Antibody Fv variants against a DUF6922 domain-containing protein

The target was a DUF6922 domain-containing protein: MSKAKIKSTKLPGFLRDYFWDVRFDELDIKKSRFFVLKRVLDRADTGALRWLLRNYNTKEIVEVLYTTRDISQVTANFWTDYLKLDRKKVICLQKPHSPIQWGLSS

The starting Fv, with its heavy chain (HC) and light chain (LC) each numbered sequentially: VH: QVQLVESGGGVVRPGRSLRLSCAASGFTFSDYNMNWVRQAPGKGLEWVAYISYSGRYKYYRDSVKGRFTISRDDSKNTLYLQMNSLRTEDTAVYYCARDSRGYGGGEYPFDIIYVWGLGTTVTVSS VL: DIVMTQSPLSLSVTPGEPASISCRSSQSLLENNIVNFLDWYLQKPGHSPQLLIYLGKMRASGVPDRFSGSGSGTEYTLKISRVEAEDVGVYYCMQIFEFPYTFGQGTKLEIK

Structure prediction before any mutation:
């Protein structure tokens, strides 16, 4: 008869100020994880950082650091040093792969 | 140059009020979370209060709740601590301390109390 | 409230010798086995506190590499590999795991 309800994975309200540029109430801990991780890693106070650490594991954090240029170099440097990551794998700490020739007609 | 300068300390009797001010310069004050920390004569450091950059979130140590109010005026680059019903145990040097940048992009990606003022002395005695 | 307990409360060190200061918390400051929310401060005589170590092990800008932080969970250590005269003052650990933020009692370091 009664059916267990699926528990919401919505972000807690104290995080609203970090997400000024989207509809906050549409964010989901699981479905939006890459975006949420990028934003909170780059901008967190201690409360937001502790929340992030309770809701995401080291592998998920490292995946973001290895796959995006959309975090500050300050944040990337800190986490690389703190977690003892291979700096060559942290994309936003790399120089651009190669220069793009602009102005070439093709 | 980043600078925090406290004022408003003095000698008062128990039960009276004082308002401390902390003038900020050299950075965009409205972007930063802020703290008050105190130190009784010959004693250790004791955190007092926190206010977020937006002013929306305020936290206090239990012994000052209901008596102290932290506030900020971003148009004047000034942090305040209103201290009511003062007790002798509130006697201390009071430091203003800058926390992290509230919406990121600062020198560190998390809370860090790195910039401290010079302190202002509050003495509560009969 | 999280209670922070430092030991020793004072120490006297010959210049050039190592020093070690311990800090114990009444509950773990480690979140998800990743980050320790513990900072170390030095207050030199007549000065405001200055940050030395943050998040258990990271040196703040301008802090000499003779200072190091270690430990995890409920026990943390600040080490000075070779004490210099300028290191005199009171050392505090501080937890930033949750409000209210709390400090240890302080450890006074003096030169013999």

All structures and binding effects here are a prediction model's presumably reasonable guesses, and none was measured.

Round 1. With LC F37S, the starting design was predicted to remain by far the better binder. In CDR-L1, the phenylalanine had rested against target T46, L49, R50 and L53, whereas serine only grazed R50. Some contacts shifted elsewhere, but the likeliest cause was that a small polar side chain could not cover the surface the ring had buried. The starting design stayed the running best.

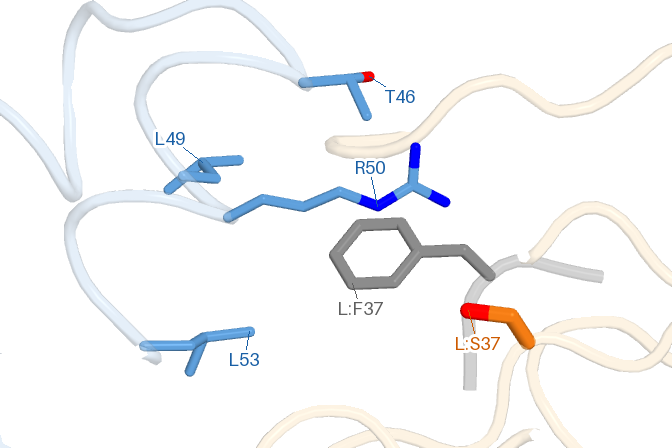
LC F37S, with the old side chain in gray, the new one in orange, and target T46, L49, R50 and L53 in blue. The close-ups each come from a single predicted structure, whose polar contacts are dashed; the text goes by what most predictions agree on, which may be fewer bonds.

Round 2. In terms of predicted binding, HC Y108N put the design on par with the running best. Tyrosine and asparagine alike only brushed target V74 from this CDR-H3 position, so the ring probably contributed little. Contacts came and went elsewhere in the HC with no clear net effect, and the substitution was not kept.

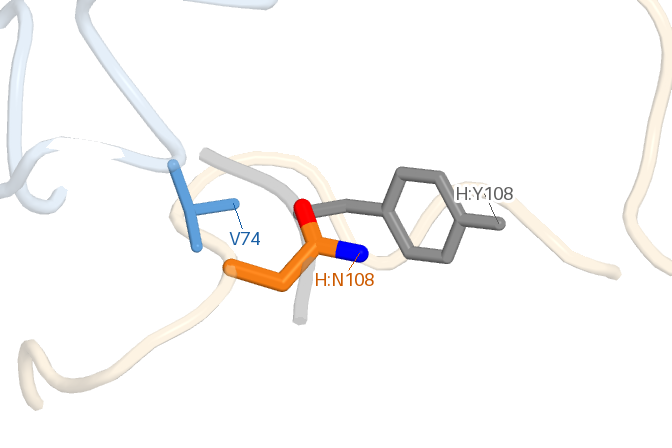
HC Y108N beside target V74.

Round 3. With HC D111G engineered in, the target was expected to find the binder a tighter partner. The CDR-H3 aspartate had touched target D45 and T46 and hydrogen-bonded to T46, but it also held its negative charge close to that of D45. Glycine made only a backbone hydrogen bond to target T46. Relief from charge repulsion presumably outweighed the lost side-chain contacts, and this variant became the running best.

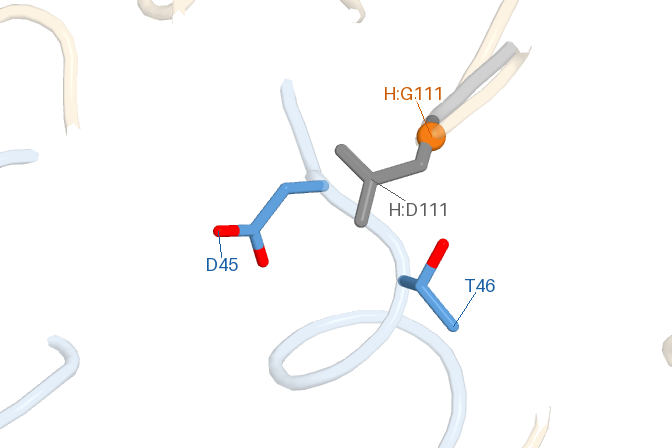
HC D111G with target D45 and T46.

Round 4. According to the prediction, the LC N32P variant bound the target worse than the running best. The CDR-L1 asparagine had hydrogen-bonded to the backbone of target L53 and Y56. Proline still leaned on L53 but made neither bond. It has no hydrogen to donate and also restricts a loop's shape, either of which could have mattered. The asparagine stayed.

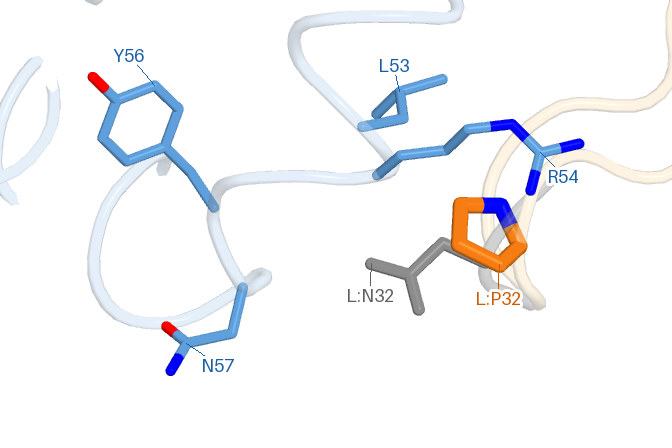
LC N32P near target L53, R54, Y56 and N57.

Round 5. The computed binding outlook for LC E31W was strongly negative. The CDR-L1 glutamate had lain against target R50, L53 and R54, forming salt bridges with both arginines. The tryptophan variant could not be placed reliably on the target, so its contacts were unknown. A bulky neutral ring was plausibly a poor replacement for an acid facing this positively charged stretch of helix, and the substitution was dropped.

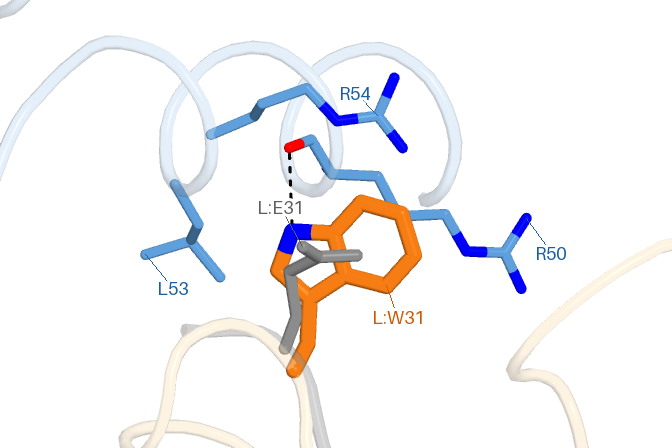
LC E31W with target R50, L53 and R54.

Round 6. With HC G105S in place, the variant was predicted to match the running best. The CDR-H3 glycine had skimmed target D42, while serine formed a hydrogen bond to target S72. Other hydrogen bonds appeared, but those from HC Y103 to target R43 and from HC G111 to target T46 disappeared. The exchange seemed to even out, and glycine was retained.

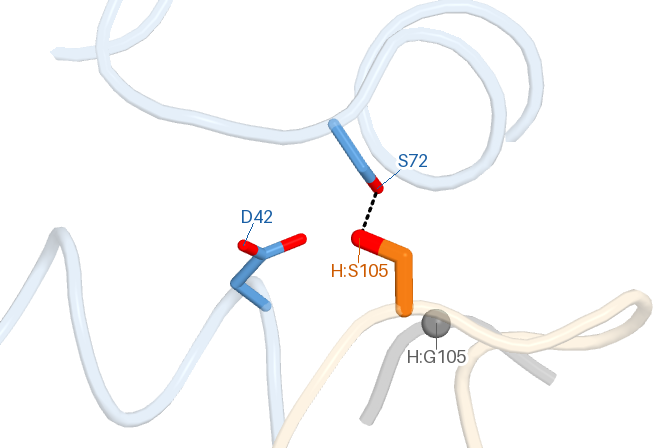
HC G105S near target D42 and S72.

Round 7. As a binder of the target, the HC F110W variant was modelled as level with the running best. The CDR-H3 phenylalanine had sat among target A44, L49, F78 and W79, a largely hydrophobic pocket. Tryptophan kept those contacts and also reached target L41, while hydrogen bonds were gained and lost elsewhere. The pocket apparently accepted a larger ring without rewarding the extra bulk, and the substitution was not carried forward.

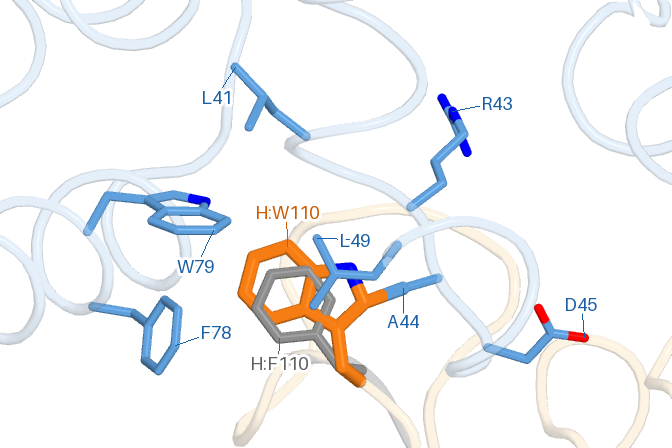
HC F110W among target residues including L41, A44, L49, F78 and W79.

Round 8. Building in HC Y57S was expected to give the target an essentially unchanged partner. In the running best, this CDR-H2 tyrosine made only glancing contact with target F14, and serine made no lasting contact at all. There was seemingly little to lose here at this stage. The running best kept its tyrosine.

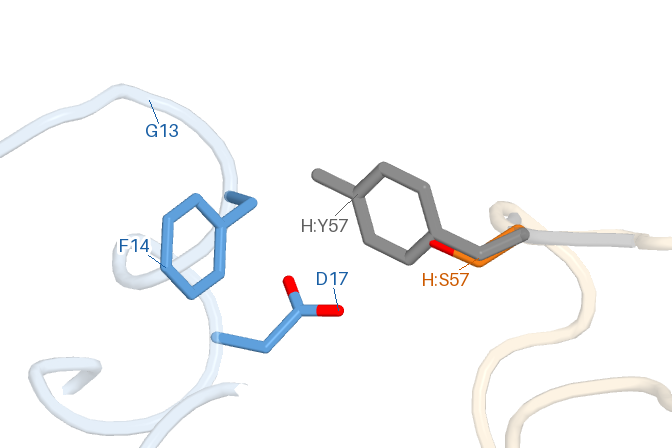
HC Y57S with target G13, F14 and D17.

Round 9. The prediction had the LC F97W variant binding much like the running best. Both CDR-L3 residues lay against target R50 and hydrogen-bonded to it through their own backbone. The larger ring found no new partner, and LC E31 stopped packing against that arginine. Phenylalanine remained in place.

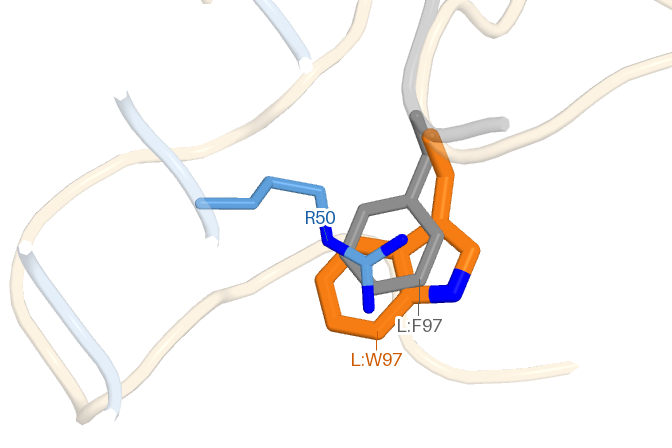
LC F97W beside target R50.

Round 10. For LC F37Q, the predicted binding outlook was far poorer than for the running best. The variant yielded no trustworthy bound arrangement, so nothing showed what became of the ring's contacts with target T46, L49, R50 and L53. Glutamine is longer than the serine of round 1, yet it also fared badly, suggesting that this site needed a broad nonpolar face. The substitution was discarded.

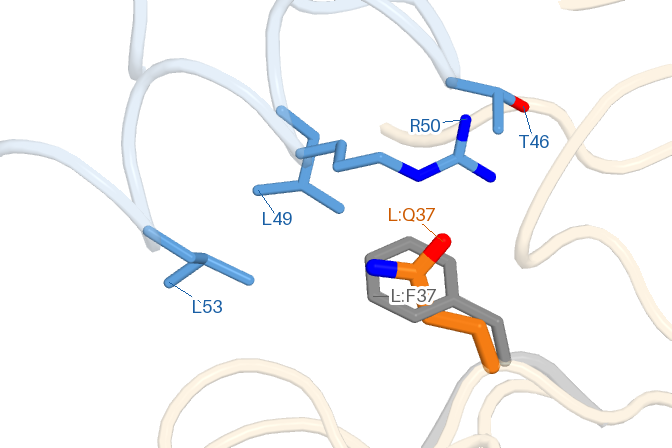
LC F37Q with target T46, L49, R50 and L53.

Round 11. With LC N36S, the design was computed to equal the running best as a binder. This CDR-L1 position hydrogen-bonded to target Y82 through its backbone, and serine did so just as asparagine had. That probably explained why the swap between small polar side chains mattered so little. It was not adopted.

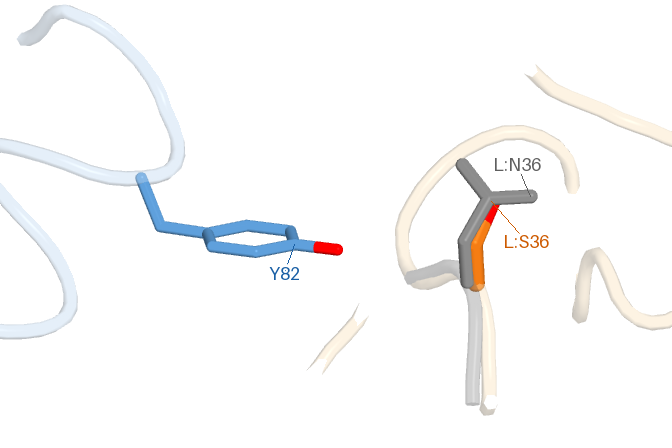
LC N36S beside target Y82.

Round 12. In terms of predicted binding, HC F110Y made the design superior to the running best. Tyrosine preserved the phenylalanine's contacts with target A44, L49, F78 and W79, reached L41, and added hydrogen bonds to the L41 backbone and to W79. Tryptophan had also reached target L41 in round 7 without benefit, so the gain more likely came from the hydroxyl finding polar partners in a greasy pocket. Among other shifts, LC N32 lost its bond to target Y56, and LC I34 traded target T58 for W79. The substitution joined HC D111G in the running best.

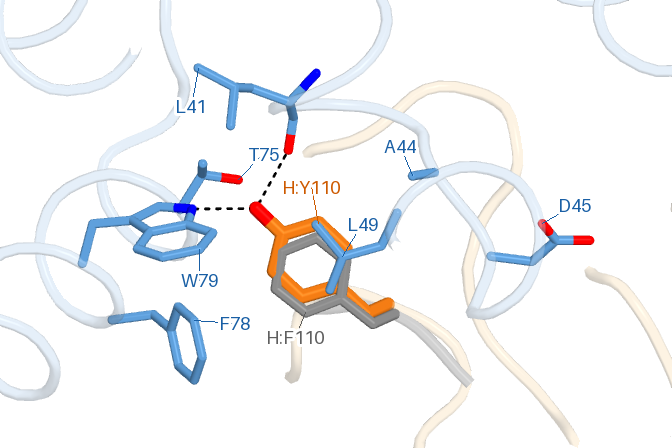
HC F110Y among target residues including L41, A44, L49, F78 and W79.

Round 13. Once HC S52R was introduced, the target was predicted to have a tighter partner than the running best. The CDR-H2 serine had made no consistent contact with the target. Arginine stretched across to lie against target D17 and Y18, hydrogen-bonded to the F14 backbone, and formed salt bridges with D17 and D45. Nearby, HC Y53 settled against target Y18 and HC Y57 against target D17. A long, positive side chain appeared well suited to this acidic patch, the same one from which round 3 had withdrawn a negative charge. This variant became the running best.

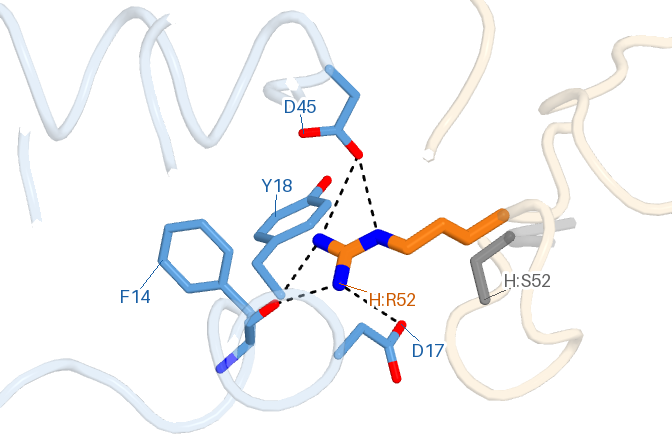
HC S52R with target F14, D17, Y18 and D45.

Round 14. According to the prediction, the HC R101D variant bound about as well as the running best. Reversing a charge near target R43 might have seemed useful, but both arginine and aspartate barely reached it from this CDR-H3 position, and no salt bridge formed. HC G102 and G104 gained backbone hydrogen bonds to target R43 and D42, respectively, while HC G105 lost its bond to target S72. The arginine stayed.

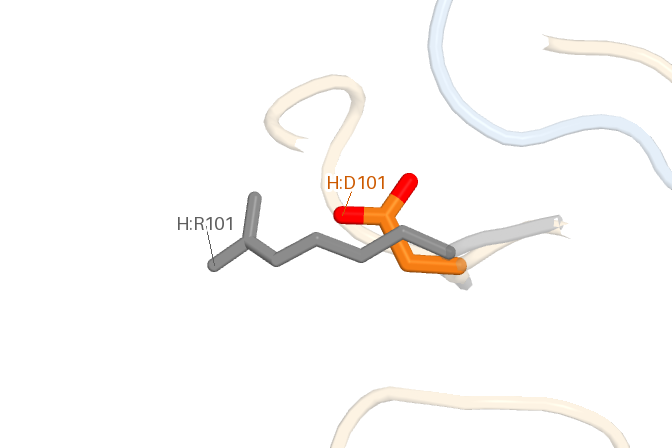
HC R101D, with no target residue close enough to be drawn.

Round 15. The modelled binding outlook for LC F97Q was neutral. Glutamine still lay against target R50 but lost the backbone hydrogen bond to it. Among several gains and losses elsewhere, LC E98 formed a salt bridge with the same arginine, which may have compensated. Together with round 9, this suggested a tolerant position. The substitution was not kept.

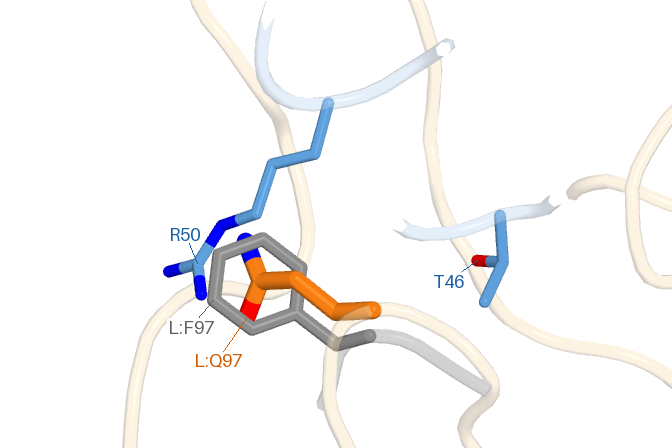
LC F97Q with target T46 and R50.

The best design overall carried HC S52R, HC F110Y and HC D111G. It was predicted to bind far better than the starting design, and its interface was modelled with confidence.

Its sequence: VH: QVQLVESGGGVVRPGRSLRLSCAASGFTFSDYNMNWVRQAPGKGLEWVAYIRYSGRYKYYRDSVKGRFTISRDDSKNTLYLQMNSLRTEDTAVYYCARDSRGYGGGEYPYGIIYVWGLGTTVTVSS VL: DIVMTQSPLSLSVTPGEPASISCRSSQSLLENNIVNFLDWYLQKPGHSPQLLIYLGKMRASGVPDRFSGSGSGTEYTLKISRVEAEDVGVYYCMQIFEFPYTFGQGTKLEIK

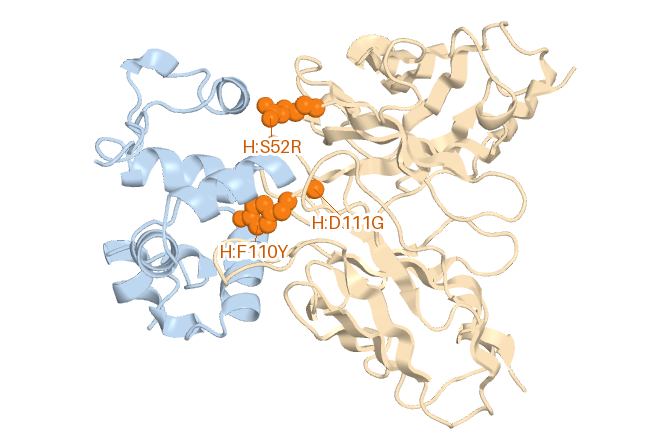
The whole final complex, with the target in pale blue, the binder in pale orange, and side chains that differ from the start as orange spheres.

On the HC side, the predictions favored complementing the target's acidic D17 and D45, with a long positive side chain at HC 52 and glycine in place of an acid at HC 111. At HC 110, they favored an aromatic ring in the pocket lined by target L41, A44, L49, F78 and W79, preferably tyrosine, which could also hydrogen-bond there. On the LC side, they favored keeping the grip of CDR-L1: an acid at LC 31 for target R50 and R54, a hydrogen-bond donor at LC 32 for the target backbone at L53, and phenylalanine at LC 37 against target T46, L49, R50 and L53.

The substitutions tried at HC 57, 101, 105 and 108 and at LC 36 and 97 made little predicted difference. The choices to avoid, by these predictions, were a polar replacement for the ring at LC 37, a bulky neutral residue at LC 31, proline at LC 32, and a negative charge beside target D45.